Designing a minibinder against Sciscionella dihydrofolate reductase

The target is dihydrofolate reductase from Sciscionella, an enzyme of folate metabolism. Its site spans the loop around Met22, a nonpolar patch including Leu30, Phe33, Ile52 and Leu56, and charged residues such as Lys25, Arg54, Glu120 and Asp122. The binder has 81 residues and meets it mainly through its third helix. All structures and outcomes here come from computational prediction, not measurement.

Target sequence: MTEIGLVAAVAENGVLGDRGGMPWKLPGDLARFKRFTLGHPIIMGRRTFESIGRPLPGRRNLVLSMGSGDPRVEWFSSLDQAVAAAGPGRAFVIGGATVYRAALPFADLVHLTRVHASPEGDTVWEPDLSAFTLAESTRYTEDEIPCTVELYRR

Starting binder: NEFGKMTPEELKEEFEELVREARELFKKYSEDGDEEDEKEFEEKIEKKKKEFEEVEKSGDVKKLRELKNKMQTFAYALKLA

The predicted pose of the binder on its target:
């Protein structure tokens, strides 16, 4: 049984900070992302992988695409195949918007950073979290942009 | 402000600063002596610079902003090592 977690950051206007094109600099959020994901499989779309620009070490990189590419990572044509390959334990979906939308119905938890800004951006995602319970919420004001890190569970 | 509408010139300046930051972060977070990793990194930097220059010719400000944001992701992903 794979426990599916999403790790995402969304601005107040819905602009998505996927790992393929972040319009903000949040060092604290980046550090939390690393802590959440180290030691776990990460699932992402091809565009997100290409924007990160290299395999993230310490984590199995599972990339969704109809073709294959960089032989240092694992390639799958569907989310179901990637989840099956991840195996038992927790796997994290790290973007982009298409993958978040596909994974949300099957997610067991969502780490969501609410970025308290309204930047210009091209990708918007406003997740429907009505089926989840907010388990944790912590406001951070130490960066240039304040944010609230939430954990949703079901 | 950094979240308002940026001009093509401002986006170019920010992009060039991010290239410098990426190189500094690469030196900080990568292992000395890994020549293949350094070559791959620099090839990706040059590819991103070339793409930005091509979009500058078109004047597509939205695309320039997208490329600047992608450069930011590329640079800061180095901290995830």
């Amino acid at each position: 049984m794979t426990e599916i977690g999403l790790v995402a950051a969304v601005a107040e206007n819905g602009v998505l900070g996927d790992r393929g094109g972040m319009p903000w600099k949040l060092p604290g959020d980046l550090a939390r992302f690393k802590r959440f994901t180290l030691g776990h499989p990460i699932i992402m779309g091809r565009r997100t992988f290409e924007s990160i620009g290299r395999p993230l070490p310490g984590r199995r990189n599972l990339v969704l695409s109809m073709g294959s590419g960089d032989p240092r990572v694992e390639w799958f044509s569907s989310l179901d195949q990637a989840v099956a390959a991840a195996g038992p334990g927790r796997a994290f979906v790290i973007g982009g918007a298409t993958v978040y939308r596909a994974a949300l119905p099957f997610a067991d938890l969502v780490h969501l950073t609410r970025v308290h800004a309204s930047p210009e951006g091209d990708t918007v995602w406003e997740p429907d979290l009505s089926a989840f319970t907010l388990a944790e919420s912590t406001r951070y004001t130490e960066d240039e942009i304040p944010c609230t890190v939430e954990l949703y569970r079901r | 402000n950094e979240f308002g509408k940026m001009t093509p010139e401002e986006l170019k300046e920010e992009f060039e600063e991010l290239v410098r930051e990426a190189r500094e972060l690469f030196k900080k977070y990568s292992e000395d002596g890994d020549e293949e990793d350094e070559k791959e990194f620099e090839e990706k930097i040059e590819k991103k610079k070339k793409e930005f220059e091509e979009v500058e010719k078109s004047g597509d400000v939205k695309k320039l902003r997208e490329l600047k944001n992608k450069m930011q992701t590329f640079a800061y992903a180095l901290k995830l090592a």

Substitutions are always in the binder. Each variant is built on and compared with the running best, initially the starting design.

Lysine 62 to glutamate, glutamine 72 to arginine and leucine 80 to phenylalanine together rank far worse. The model cannot place this variant reliably, so its contacts are unknown. Binder Lys62 had paired with target Asp122, which a glutamate might repel, and Leu80 had nestled against the target's nonpolar patch.

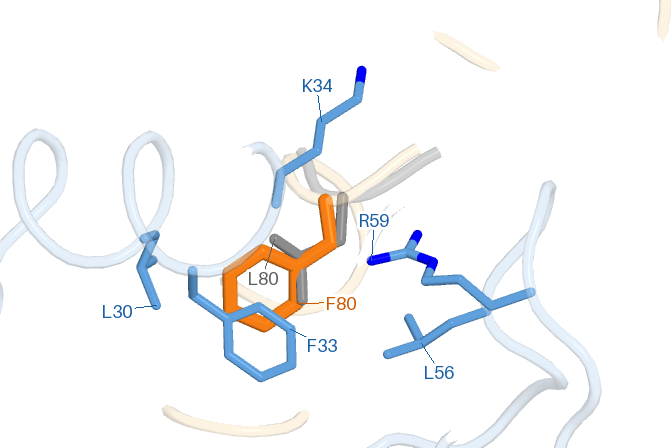
Leucine 80 to phenylalanine near target Leu30, Phe33 and Leu56, with the old side chain gray, the new one orange and target residues blue. These views use one predicted model apiece and draw its polar contacts as dashes; some don't hold up in repeat predictions, and the text doesn't count them.

Glutamate 2 to arginine, glutamate 66 to aspartate and leucine 80 to histidine are predicted to diminish binding greatly. Again no dependable pose emerges. A polar ring may suit the target's nonpolar patch poorly, though the cause is not isolated.

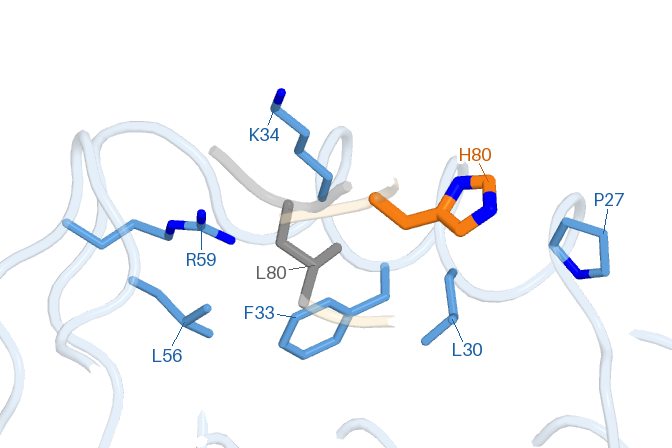
Leucine 80 to histidine near target Leu30, Phe33 and Leu56.

With glutamate 40 to arginine, glutamate 66 to aspartate and glutamine 72 to aspartate, the predicted effect is strongly negative, and the placement is uncertain. Binder Glu40 had a salt bridge to target Arg72, and binder Gln72 hydrogen-bonded to the backbone of target Met22 and Trp24. Aspartate cannot donate hydrogen bonds as an amide does, which may matter.

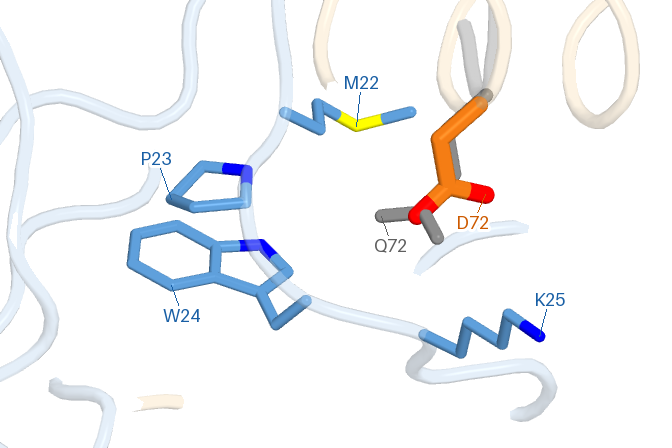
Glutamine 72 to aspartate, laid onto the earlier design's pose, near target Met22 and Trp24.

Glutamate 40 to lysine, lysine 62 to arginine and phenylalanine 74 to leucine rank lower. Binder Arg62 keeps the salt bridge to target Asp122, but Lys40 loses the one to target Arg72, and Leu74 only grazes target Gly53, where the ring had rested. Either loss could contribute.

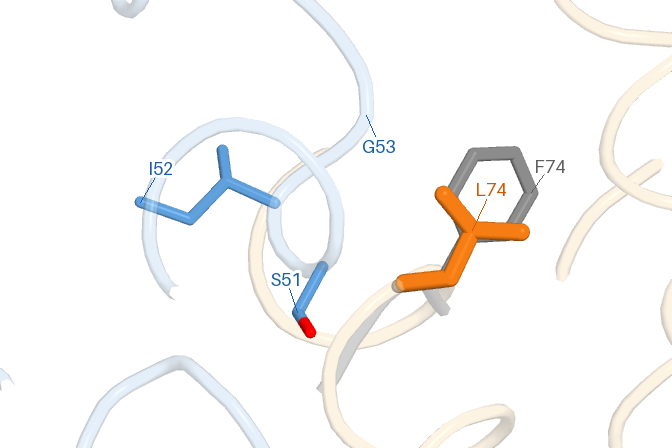
Phenylalanine 74 to leucine near target Ser51, Ile52 and Gly53.

The combination of leucine 18 to valine, aspartate 37 to alanine and arginine 65 to glutamine is predicted to be deleterious. Removing the charges probably costs most: binder position 37 loses its salt bridge to target Arg54, and position 65 those to target Glu120 and Asp122.

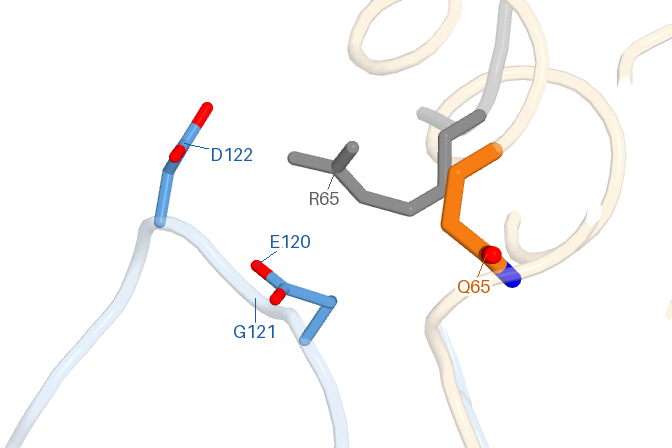
Arginine 65 to glutamine near target Glu120 and Asp122.

Lysine 70 to arginine and glutamine 72 to asparagine rank better and become the running best. Binder Lys70 had sat near the like charge of target Arg47, whereas Arg70 brushes target Gly20, Gly21 and Ser51. The shorter Asn72 keeps the hydrogen bonds to the backbone of target Met22 and Trp24, and binder Asn69 gains a backbone bond to Met22. A closer fit to this loop may explain the gain.

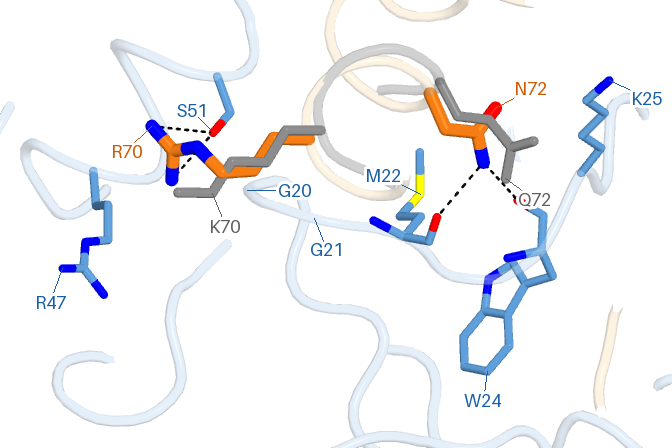
Lysine 70 to arginine and glutamine 72 to asparagine near target Gly20, Met22, Trp24 and Arg47.

Phenylalanine 41 to methionine, glutamate 66 to glutamine and leucine 80 to methionine rank worse. Binder Gln66 replaces a like-charge approach to target Asp122 with a hydrogen bond, Met80 trades target Lys34 for Ile52, and Met41 skims target Arg54. These contacts do not explain the drop.

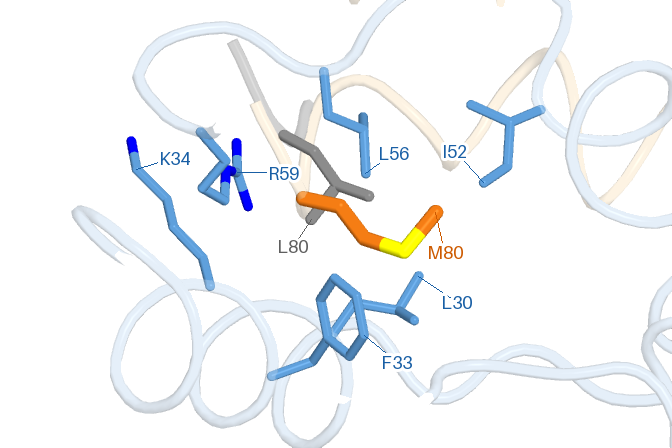
Leucine 80 to methionine near target Leu30, Phe33, Lys34 and Ile52.

Leucine 18 to alanine, phenylalanine 74 to serine and alanine 81 to tyrosine are predicted to be strongly deleterious. Binder Tyr81 adds contacts with target Arg54 and Pro57, and Ser74 hydrogen-bonds to the backbone of target Ser51. However, the ring against target Gly53 is gone, and binder Leu78 leaves Arg54. Lost nonpolar bulk may outweigh the additions.

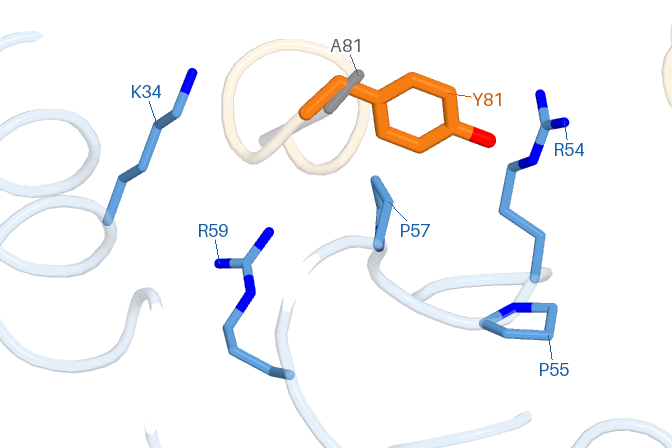
Alanine 81 to tyrosine near target Arg54 and Pro57.

For lysine 44 to arginine with arginine 70 to glutamine, the predicted effect is negative. Binder Arg44 adds a hydrogen bond to the backbone of target Glu50, while Gln70, like the arginine, touches the target lightly around Gly20. The contacts offer no clear reason.

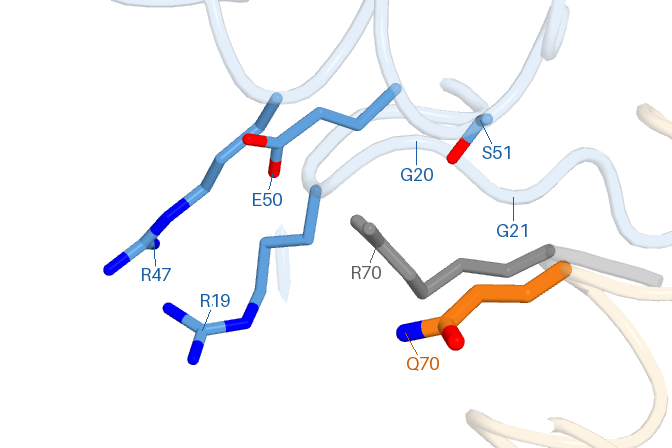
Arginine 70 to glutamine near target Arg19, Gly20 and Ser51.

Leucine 11 to tyrosine, glutamate 66 to glutamine and alanine 81 to methionine are predicted to boost binding, and all are carried forward. Binder Met81 reaches target Arg54 and Pro57, beyond alanine's range, and Tyr11 grazes target Glu120. Neutral Gln66 hydrogen-bonds to target Asp18 and Asp122, binder Arg65 shifts its salt bridge from Asp122 to Asp18, and binder Asn69 also bonds to Asp18. This network plausibly helps, although Gln66 also appeared in a lower-ranked variant.

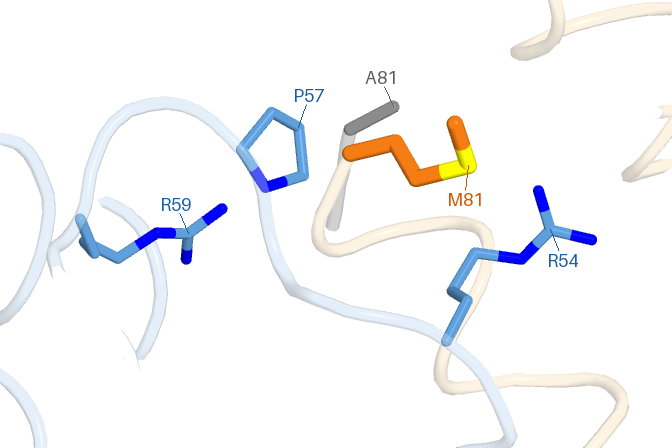
Alanine 81 to methionine near target Arg54 and Pro57.

Glutamate 21 to aspartate with arginine 65 to histidine ranks far lower. Binder Asp21 still pairs with target Lys25, but His65 loses the salt bridges to target Asp18 and Glu120, and binder Gln66 and Asn69 lose their hydrogen bonds to Asp18. The arginine seems to support that whole network.

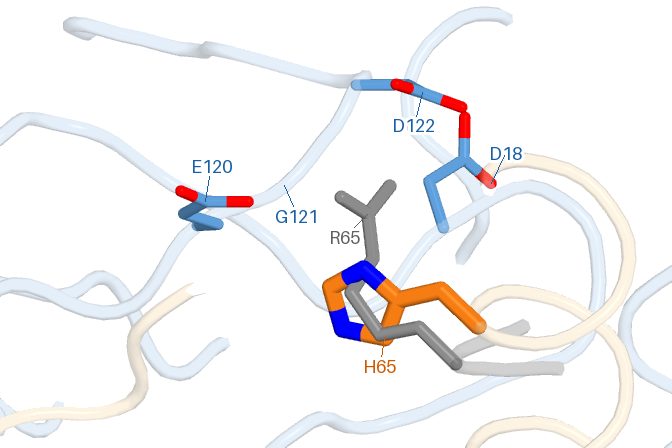
Arginine 65 to histidine near target Asp18 and Glu120.

Phenylalanine 3 to valine and tyrosine 11 to leucine are predicted to diminish binding. Binder Phe3 had lain against target Pro119 and Ile145, and Tyr11 near target Glu120. Neither replacement holds a contact, perhaps for lack of reach.

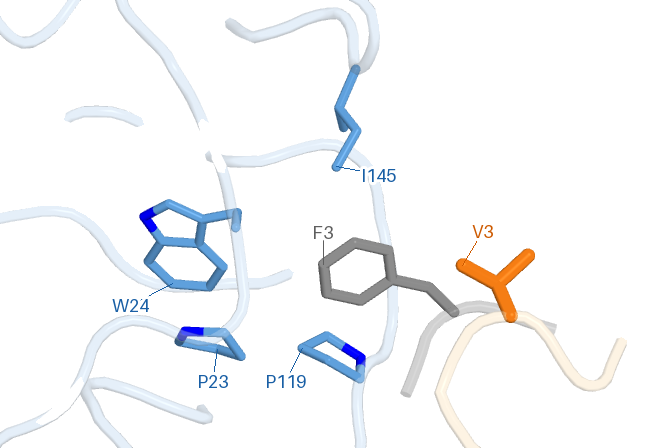
Phenylalanine 3 to valine near target Pro119 and Ile145.

The predicted effect of lysine 5 to arginine with arginine 65 to aspartate is strongly negative. Binder Arg5 gains a salt bridge to target Glu120, but Asp65 puts a negative charge among the target's acids. Its predecessor's salt bridges vanish, as do neighboring hydrogen bonds to target Asp18, and Arg5 apparently cannot compensate.

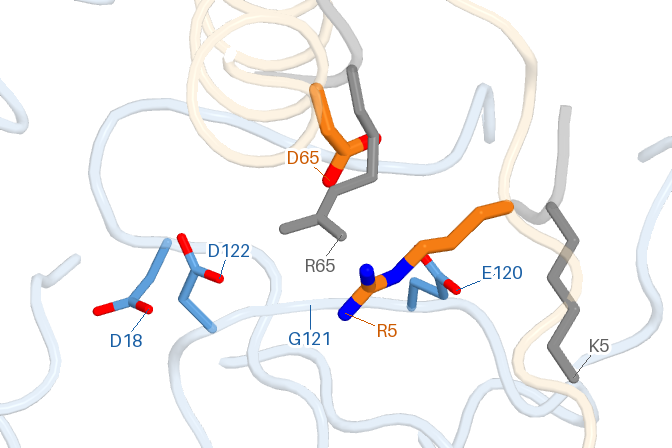
Lysine 5 to arginine and arginine 65 to aspartate near target Asp18 and Glu120.

Phenylalanine 3 to leucine, arginine 65 to isoleucine and leucine 78 to glutamate rank far worse. Binder Glu78 forms a salt bridge with target Arg54, but Leu3 leaves target Pro119 and Ile145. Ile65 rests on target Glu120 with no charge to pair, and the bonds to target Asp18 disappear, suggesting that bulk alone is insufficient there.

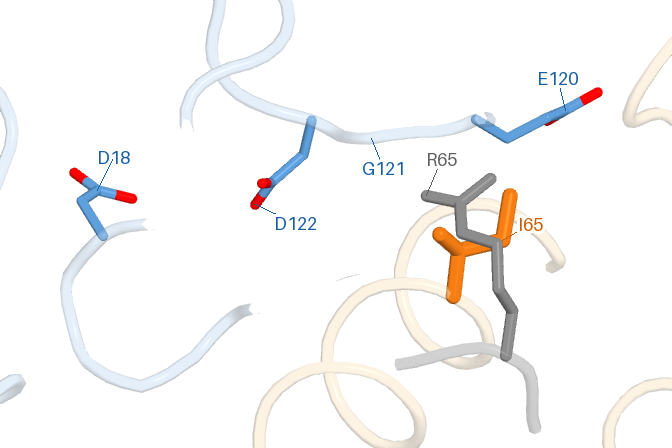
Arginine 65 to isoleucine near target Asp18 and Glu120.

Glutamate 17 to lysine, lysine 79 to isoleucine and leucine 80 to methionine rank higher, giving a new running best. Binder Ile79 covers target Pro27, Leu30 and Ala31, where lysine met only Pro27, and Met80 again reaches target Ile52. Fuller nonpolar packing probably offsets binder Lys17 approaching the like charge of target Lys25. Met80 was also in a lower-ranked variant, so its own contribution is uncertain.

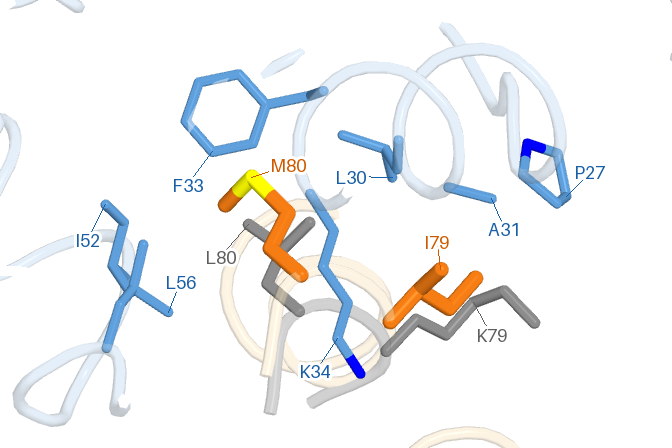
Lysine 79 to isoleucine and leucine 80 to methionine near target Pro27, Leu30, Ala31 and Ile52.

Lysine 17 to tyrosine, glutamate 40 to tyrosine and alanine 77 to histidine are predicted to diminish binding sharply. Binder Tyr40 swaps the salt bridge to target Arg72 for a hydrogen bond to the backbone of target Gly53, while binder Lys44 and Phe74 lose hold of Gly53. Binder His77 lies against target Met22 and Ile52, possibly crowding a space that suited alanine.

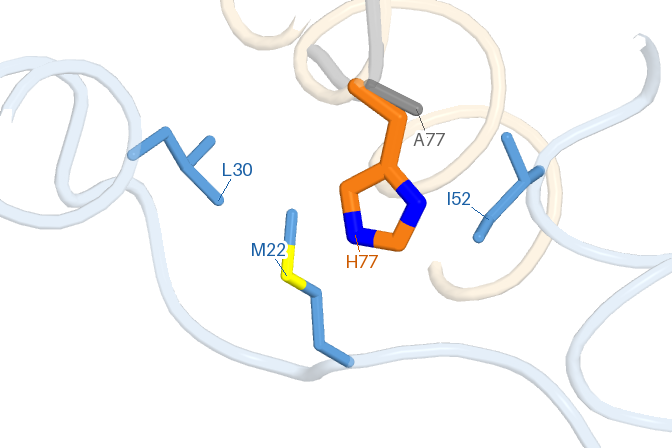
Alanine 77 to histidine near target Met22 and Ile52.

Phenylalanine 3 to methionine, glutamate 21 to arginine and arginine 65 to histidine rank lower. Binder Met3 abandons target Ala117, Pro119 and Ile145, Arg21 loses the salt bridge to target Lys25, and His65 only brushes target Asp18. Any of these could contribute.

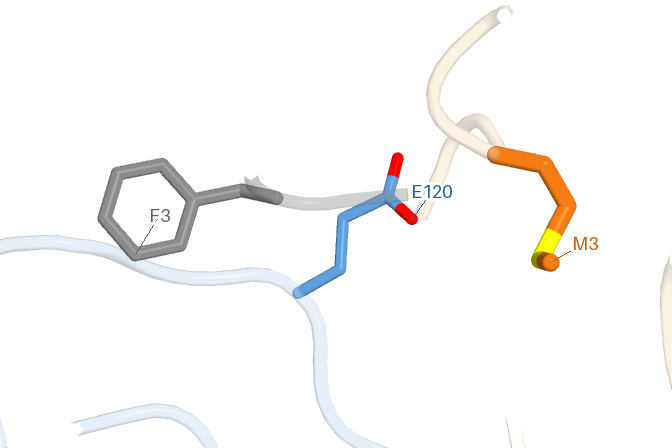
Phenylalanine 3 to methionine, with the old binder laid onto the new pose, near target Glu120.

The best design overall carries Tyr11, Lys17, Gln66, Arg70, Asn72, Ile79, Met80 and Met81. It ranks far better than the start, and its interface is predicted with confidence.

Final binder: NEFGKMTPEEYKEEFEKLVREARELFKKYSEDGDEEDEKEFEEKIEKKKKEFEEVEKSGDVKKLRQLKNRMNTFAYALIMM

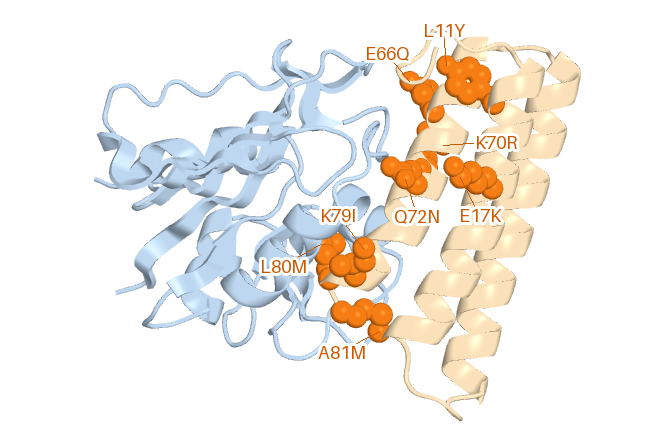
The final complex, with the target pale blue, the binder pale orange and side chains that differ from the start as orange spheres.

The predictions favor a third helix with a polar stretch followed by a nonpolar tip, though substitutions were always tested in groups. At binder position 65 they favor arginine, pairing with target Asp18 and Glu120; every variant replacing it ranks lower. Neutral amides at 66, 69 and 72 supply hydrogen bonds to target Asp18 and the backbone around Met22, with Arg70 alongside. Nonpolar, nonaromatic side chains at 79 to 81 cover the target from Pro27 to Phe33, along with Ile52, Leu56 and Pro57.

Elsewhere, the predictions favor phenylalanine at binder positions 3 and 74, a small residue at 77, and acids at 21, 37 and 40 facing target Lys25, Arg54 and Arg72. They disfavor variants with rings at 77 or 80, aspartate at 65 or 72, or new contacts gained at the expense of those salt bridges.